# An antibody Fv against a bromodomain of human BRD2

A tryptophan, with a proline beside it, marked the site on the target, a bromodomain of human bromodomain-containing protein 2 (BRD2). The binder was an antibody Fv. All structures and outcomes came from computation, and none from experiment.

Target sequence: RVTNQLQYLHKVVMKALWKHQFAWPFRQPVDAVKLGLPDYHKIIKQPMDMGTIKRRLENNYYWAASECMQDFNTMFTNCYIYNKPTDDIVLMAQTLEKIFLQKVASM

Starting Fv: VH: EVQLVQSGAEVKKPGASVKVSCKASGYTFTTFNVHWVRQAPGQGLEWIGGILVILDLTFYRRKFQGRVTMTADTSTSTVYMELSSLRSEDTAVYYCARLTFRRGPKSYWGQGTLVTVSS VL: DVQVTQSPSSLSASVGDRVTITCRSSESITKFYGIYMLSWYLHKPGKAPQLLIYEDSTRASGVPDRFSGSGSGTDFTLTISSLQPEDFATYYCQQSALSSSTFGQGTKVEIK

A model of the two together, with the target as the first chain:
Amino acid sequence: RVTNQLQYLHKVVMKALWKHQFAWPFRQPVDAVKLGLPDYHKIIKQPMDMGTIKRRLENNYYWAASECMQDFNTMFTNCYIYNKPTDDIVLMAQTLEKIFLQKVASM
Amino acid sequence: EVQLVQSGAEVKKPGASVKVSCKASGYTFTTFNVHWVRQAPGQGLEWIGGILVILDLTFYRRKFQGRVTMTADTSTSTVYMELSSLRSEDTAVYYCARLTFRRGPKSYWGQGTLVTVSS
Amino acid sequence: DVQVTQSPSSLSASVGDRVTITCRSSESITKFYGIYMLSWYLHKPGKAPQLLIYEDSTRASGVPDRFSGSGSGTDFTLTISSLQPEDFATYYCQQSALSSSTFGQGTKVEIK
């Protein structure tokens, strides 16, 4: 379904996050084998990434904006659960999340 | 066009402090981190620290912790580095730089600020 | 703090020579999401440093293919396959992370 809020999440929020210099680890699903993370799927039960969210937006998968916002929240939360608070990847996720929240506040 | 313009040269006595400014233009100020790097006469490049503006987080090389403070003013798109308790070995050209973490085919550097510490 | 040491500190070479500079870090540089965060810079007096190589082996925009980078773990190498007159300069490796950065002490490449 397409709504004004879902269109905003696609054309404003995702557009800004996707091209950010810190976005590249989040543009595709975590590949636990390639990255050498054998415990990743033991700890993270609901993997999520911006590539998946972007395809869902493009394919009108979402019924409401809240569903898309939950996918973003899952992605950021997975990063904070799996990694140490001082890891660079967490700083990158925090940066993207702040941009996300700032953009959503204008929705 | 991305530009980083630094404040002018300074002469200081040992024990004093110096505050160097770095005004950014040509990009959205809050989306990039800024680093400070110095080069003493006859020496190599030395990273001092950096500021991740959007999170208001600073990171300092251990050698400088306690003597350096980095701040940003989003209203003027300006980053500052203040170095206290100056010594003669702090004489150097100080650069601000926008160094990208990844996808950085270019780096952008200020013109440099000479700080001279002498009696 | 990670420390990075270059070898040699200086070298003399002629135009056309193959030049190899090594960079050794005090700790293994692990891949960050498949990428080594190690860069090489060229620096001439009176000019800002010029990025040559980033992510261990990727040439920066406009950098000739005579420059190449390689390495893993603690040991990384910059190679200039055929030295040109404009290549006489000081070269720095840089190990970077978002929250820190370290430059090597530099390697001065001089005319023989």

Binder residues carry the prefix H: (heavy chain) or L: (light chain) and are numbered sequentially along each chain. Target residues have no prefix. Each trial mutated the parent sequence, meaning the best design at that point.

## The Phe22 and Asp88 surface

In trial 1, H:L52T + H:F101R + L:L98K was predicted to make the binder far inferior to the parent sequence. The original side chains had covered Phe22, Asp88, Leu91 and Met92, and the mutant could not be placed reliably. Three polar replacements probably suited this largely hydrophobic patch poorly.

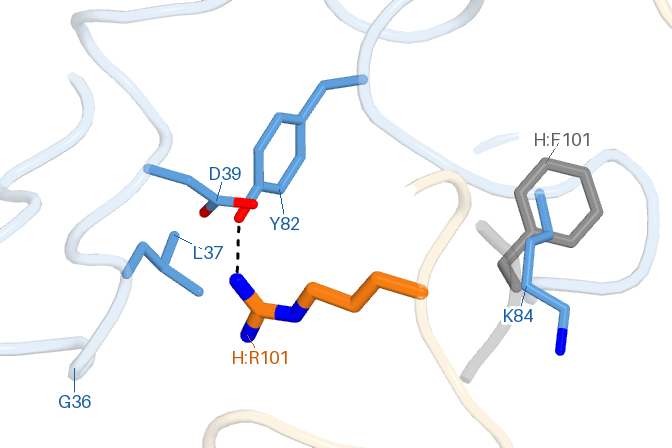
H:F101R near Gly36, Leu37, Asp39, Tyr82 and Lys84, with the old binder overlaid on the new pose (old side chain gray, new orange, target blue). Only one of the repeated predictions is pictured each time, with dashes for its possible hydrogen bonds; the description keeps to bonds found in a majority of the models.

In trial 2, L:G34W + L:S99R kept predicted affinity near baseline. L:Arg99 replaced the serine's hydrogen bond to Asp88 with a salt bridge and bonded to the Thr86 backbone, while L:Trp34 only grazed Trp24. Losses elsewhere, at Gln21, Trp24 and Met92, may have offset these gains.

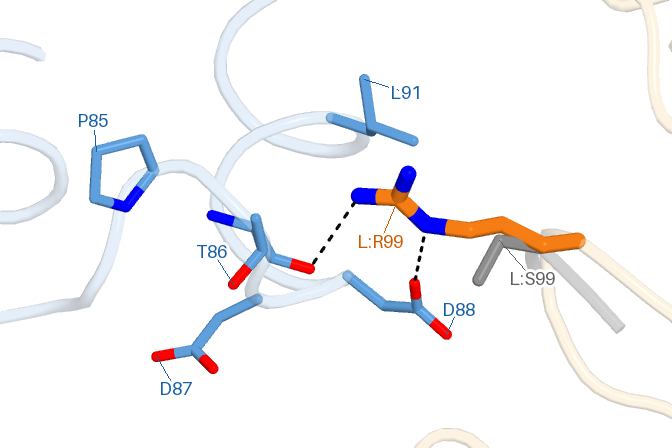
L:S99R with Thr86, Asp88 and Leu91.

In trial 3, H:L55K + L:F32T + L:A97R greatly weakened the modelled association. No dependable pose emerged. H:Leu55 had rested on Gln94 and L:Ala97 had skimmed Asp88, whereas L:Phe32 had spanned Trp24, Asp88, Ile89 and Met92, making its loss a plausible but untested cause.

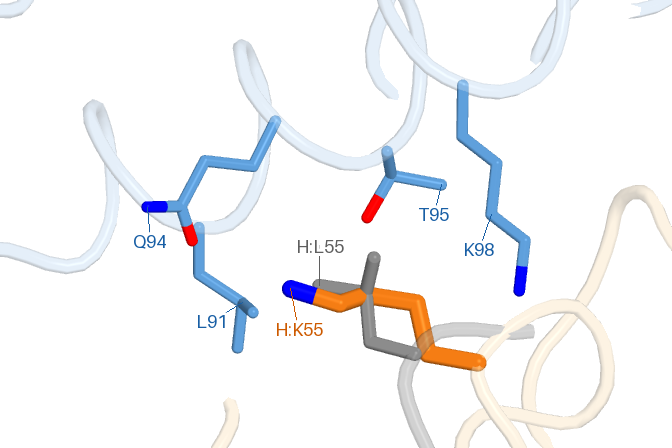
H:L55K with Leu91, Gln94, Thr95 and Lys98.

## Around Trp24 and Gln21

In trial 4, H:R102P + L:Y33L gave a predicted binder superior to the parent sequence and was carried forward. H:Arg102 had lain against Trp24, while the proline met Gln21, Phe22 and Met92. H:Arg103 and L:Met37 now reached Trp24. L:Leu33 kept the tyrosine's contacts with Trp24, Pro25 and Leu35, but lost Ile89. Proline may have seated CDR-H3 better, although neither mutation was tested alone.

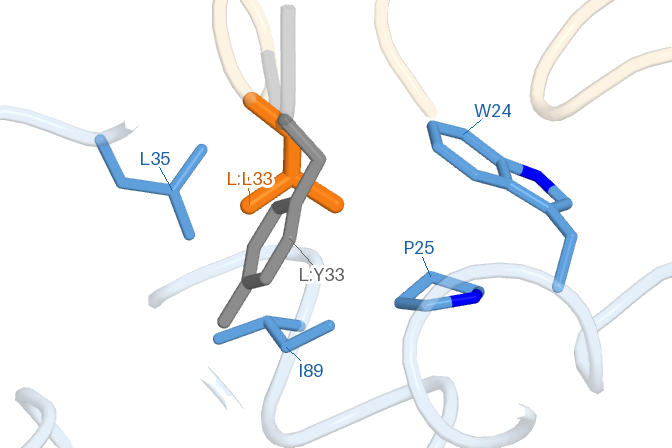
L:Y33L with Trp24, Pro25, Leu35 and Ile89.

In trial 5, H:R103W + L:M37I sharply lowered computed affinity. Both original residues had packed against Trp24. A bulky indole and a branched isoleucine may have fitted worse than two flexible chains, but the pose was too uncertain to tell.

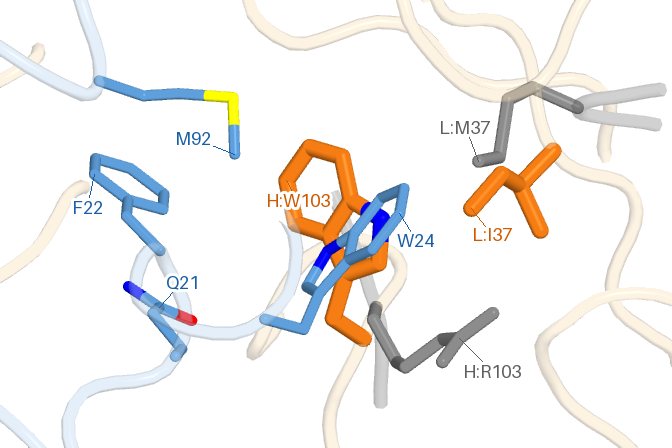
H:R103W + L:M37I with Gln21, Phe22, Trp24 and Met92.

In trial 6, H:L52N + H:R103F weakened the predicted association. H:Asn52 traded the leucine's packing on Phe22 for a hydrogen bond to Thr95, and H:Ile54 lost its backbone bond to Lys98. Because H:Phe103 still met Trp24, the polar substitution in CDR-H2 seemed the likelier cause.

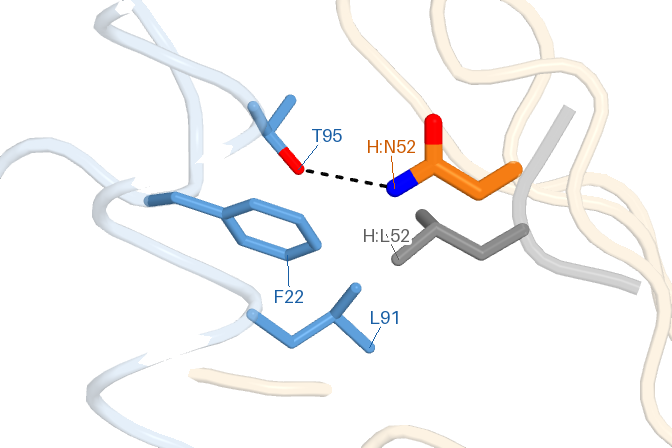
H:L52N with Phe22, Leu91 and Thr95.

In trial 7, H:F32Y + H:L57K + H:G104Q was predicted to bind better than the parent sequence and replaced it. H:Tyr32 packed against Gln21 and H:Gln104 hydrogen-bonded to it, where neither predecessor had held a steady contact. H:Lys57, like the leucine, stayed peripheral. Fuller engagement of the Gln21 amide plausibly helped, as might new packing elsewhere on Leu91 and Met92.

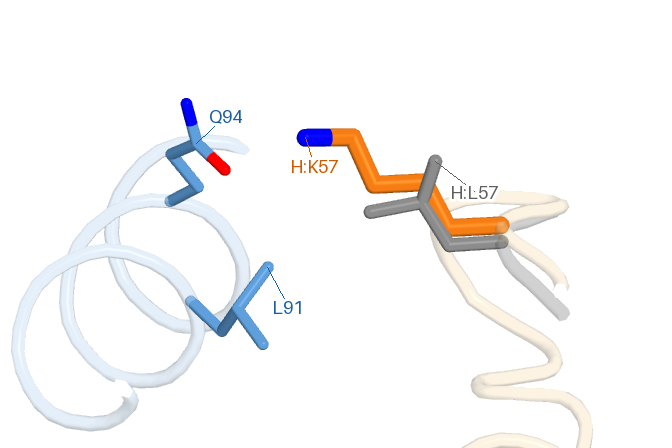
H:L57K with Leu91 and Gln94.

In trial 8, H:T31D + H:N33P + L:L33R raised predicted affinity and was retained. H:Asp31 preserved the threonine's contact with His20 and backbone bond to Gln21, and H:Pro33, like the asparagine, only brushed the target. L:Arg33 added Ile89 to the leucine's contacts with Trp24, Pro25 and Leu35. Its longer reach or a stiffer CDR-H1 could have contributed.

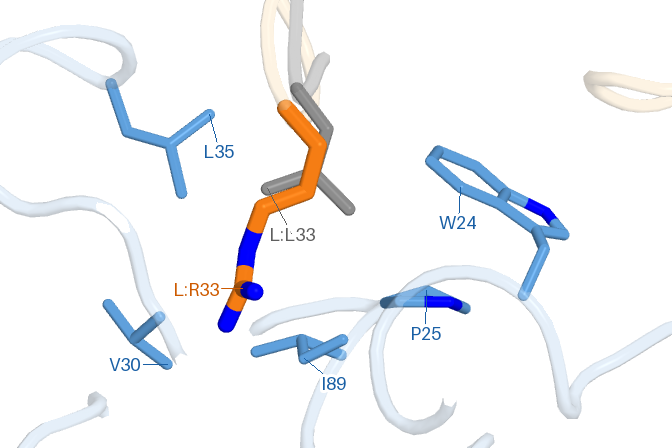
L:L33R with Trp24, Pro25, Val30, Leu35 and Ile89.

## The helix from Asp88 to Gln102

In trial 9, H:I54L + L:F32L strengthened the modelled association and entered the parent sequence. H:Leu54 matched the isoleucine, packing against Thr95, Lys98 and Ile99 with a backbone bond to Lys98. L:Leu32 kept Trp24, Ile89 and Met92 but relinquished Asp88. No new contact explained the gain, which may have reflected a better fit in shape.

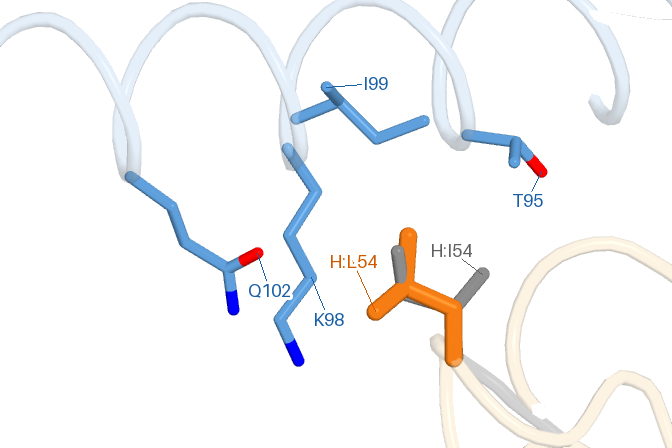
H:I54L with Thr95, Lys98, Ile99 and Gln102.

In trial 10, H:R103K + L:L38F + L:A97S left predicted binding on par with the parent sequence. Lysine lay against Trp24 as arginine had, consistent with their similarly long, cationic side chains. Position L:38 stayed off the interface, and L:Ser97, like alanine, scarcely reached Asp88.

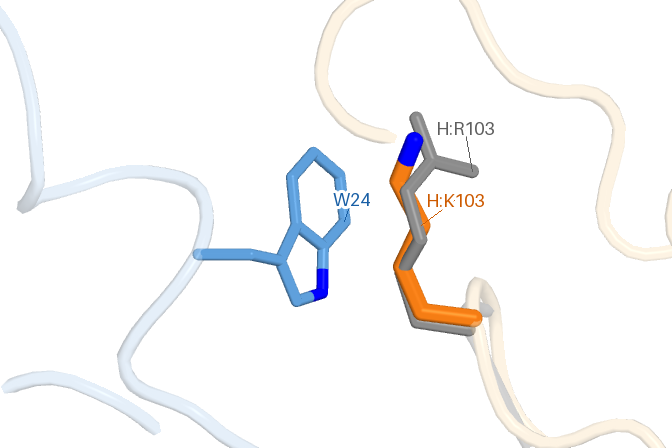
H:R103K with Trp24.

In trial 11, H:V34I + H:R103K + L:A97S held computed affinity at about baseline. The two repeated mutations behaved as before, and neither valine nor isoleucine at H:34 engaged the target steadily.

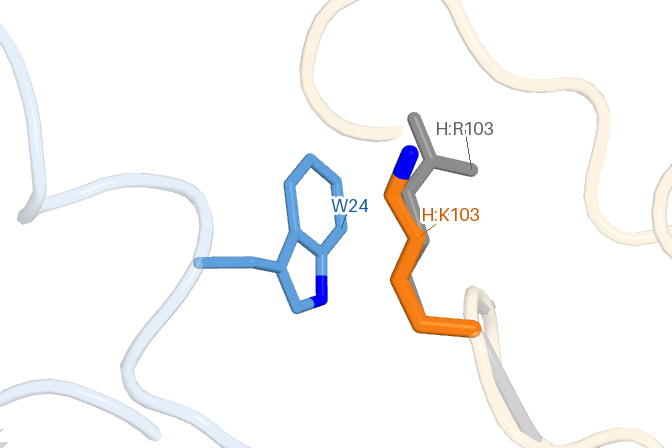
H:R103K beside Trp24.

In trial 12, L:M37L + L:A97S did not appreciably alter the predicted association. Both positions remained at the fringe of Asp88. Elsewhere, H:Phe101 gained packing on Asp88, L:Arg33 lost a hydrogen bond to the Pro25 backbone, and H:Arg103 approached the like-charged Arg27.

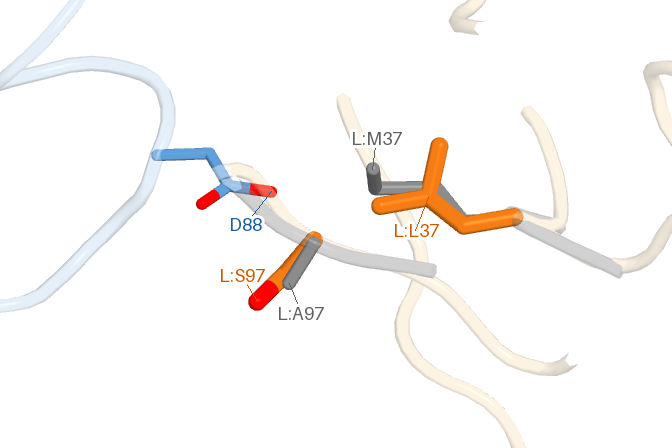
L:M37L + L:A97S with Asp88.

## The Trp24–Pro25 surface and the interface margins

In trial 13, H:R103Y + L:R33Y + L:M37L was expected to bind about as well as the parent sequence. H:Tyr103 maintained the Trp24 contact, and L:Leu37 stayed marginal. L:Tyr33 covered Trp24, Pro25, Leu35 and Ile89 without the arginine's bond to Pro25, suggesting that this bond was dispensable.

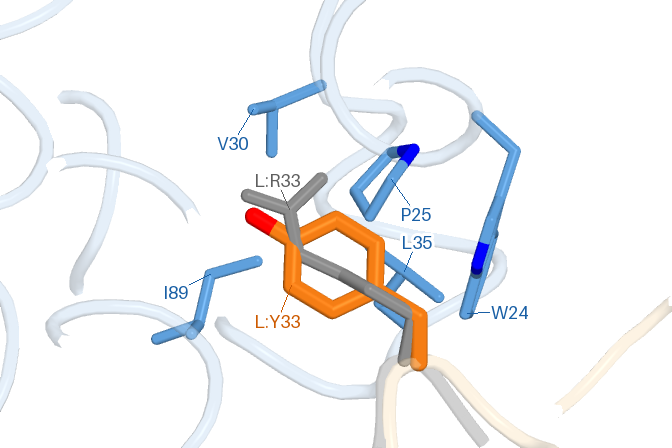
L:R33Y with Trp24, Pro25, Val30, Leu35 and Ile89.

In trial 14, H:P33T + H:L54M + L:L98R kept modelled affinity near baseline. H:Met54 reproduced the leucine's contacts, while H:Thr33 lost the proline's faint ones. L:Arg98 retained the backbone bond to Asp88 but gave up packing on Phe22, Asp88 and Leu91. Renewed contact between H:Leu52 and Phe22, and a backbone bond from L:Ser99 to Asp88, may have compensated.

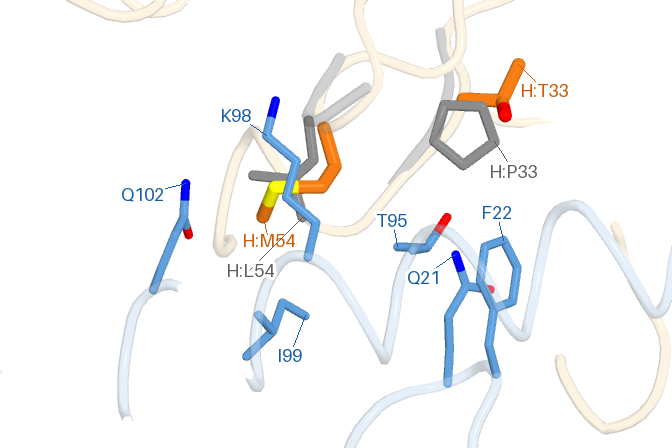
H:L54M + H:P33T with Gln21, Phe22, Thr95, Lys98 and Ile99.

In trial 15, H:R103K + L:I29V + L:A97S left the computed association essentially unchanged. Lysine again stood in for arginine on Trp24, L:29 had no stable contact before or after, and L:97 still only grazed Asp88.

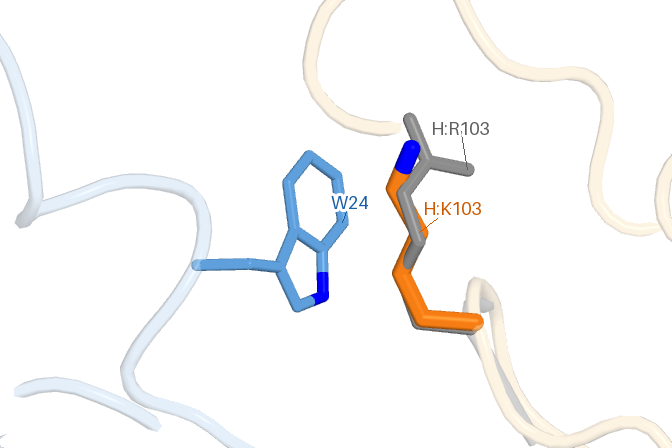
H:R103K next to Trp24.

In trial 16, L:T30K + L:R33Y + L:A97S gave a predicted binder comparable to the parent sequence. L:Tyr33 kept the Pro25 bond this time and added Ile89, L:Ser97 hydrogen-bonded to Asp88, and L:Lys30 came just within reach of that aspartate. The loss of H:Pro102 packing on Trp24 perhaps cancelled any benefit.

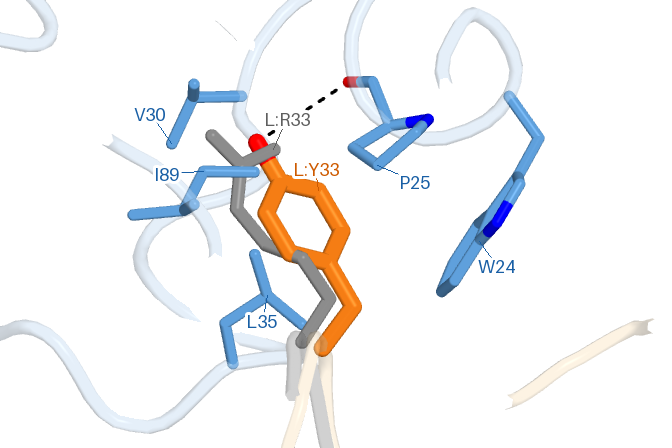
L:R33Y among Trp24, Pro25, Val30, Leu35 and Ile89.

In trial 17, H:T100P + L:M37L + L:A97S held expected affinity at about baseline. Neither residue at H:100 made steady contact, and both light-chain positions stayed at the edge of Asp88. Added packing on Asp88 by H:Phe101 and L:Leu32 brought no evident advantage.

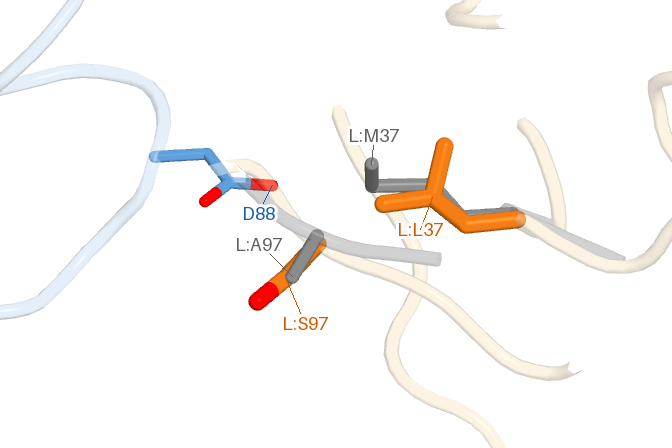
L:M37L + L:A97S beside Asp88.

## The interface as a whole

The best design came from trial 9 and combined the mutations of trials 4, 7, 8 and 9. It was predicted to bind far better than the starting Fv, with a confidently modelled interface.

Final Fv: VH: EVQLVQSGAEVKKPGASVKVSCKASGYTFTDYPVHWVRQAPGQGLEWIGGILVLLDKTFYRRKFQGRVTMTADTSTSTVYMELSSLRSEDTAVYYCARLTFPRQPKSYWGQGTLVTVSS VL: DVQVTQSPSSLSASVGDRVTITCRSSESITKLRGIYMLSWYLHKPGKAPQLLIYEDSTRASGVPDRFSGSGSGTDFTLTISSLQPEDFATYYCQQSALSSSTFGQGTKVEIK

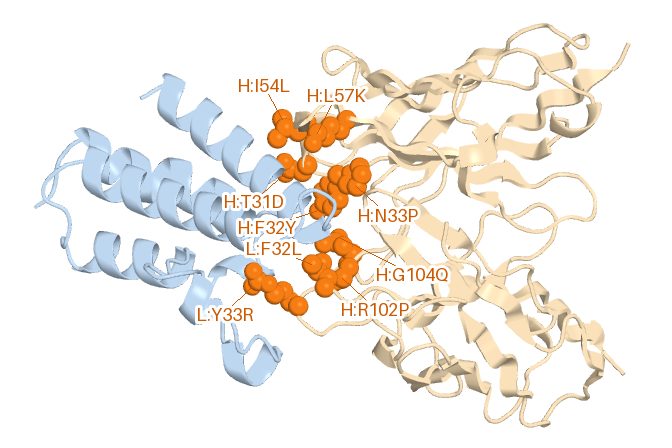
The final complex, with the target pale blue, the binder pale orange and side chains differing from the start as orange spheres.

The predictions favored surrounding Trp24 with H:Pro102, H:Arg103, L:Leu32, L:Arg33 and L:Ile35. Arginine or tyrosine served at L:33, and arginine, lysine or tyrosine at H:103. Across Phe22 and the helix from Leu91 to Ile99, they favored hydrophobic side chains: leucines at H:52, H:55 and L:98, leucine or methionine at H:54, and phenylalanines at H:59 and H:101, although arginine was tolerated at L:98 in one combination. Gln21 was best served by H:Tyr32 and H:Gln104, while backbone bonds from H:31, H:54 and L:98 held Gln21, Lys98 and Asp88, respectively.

The predictions disfavored replacing several hydrophobic contact residues at once with polar or charged ones. They also disfavored both combinations that made H:52 polar, and tryptophan at H:103 paired with isoleucine at L:37. Extra contacts with Asp88 and conservative changes at the margins offered no predicted gain.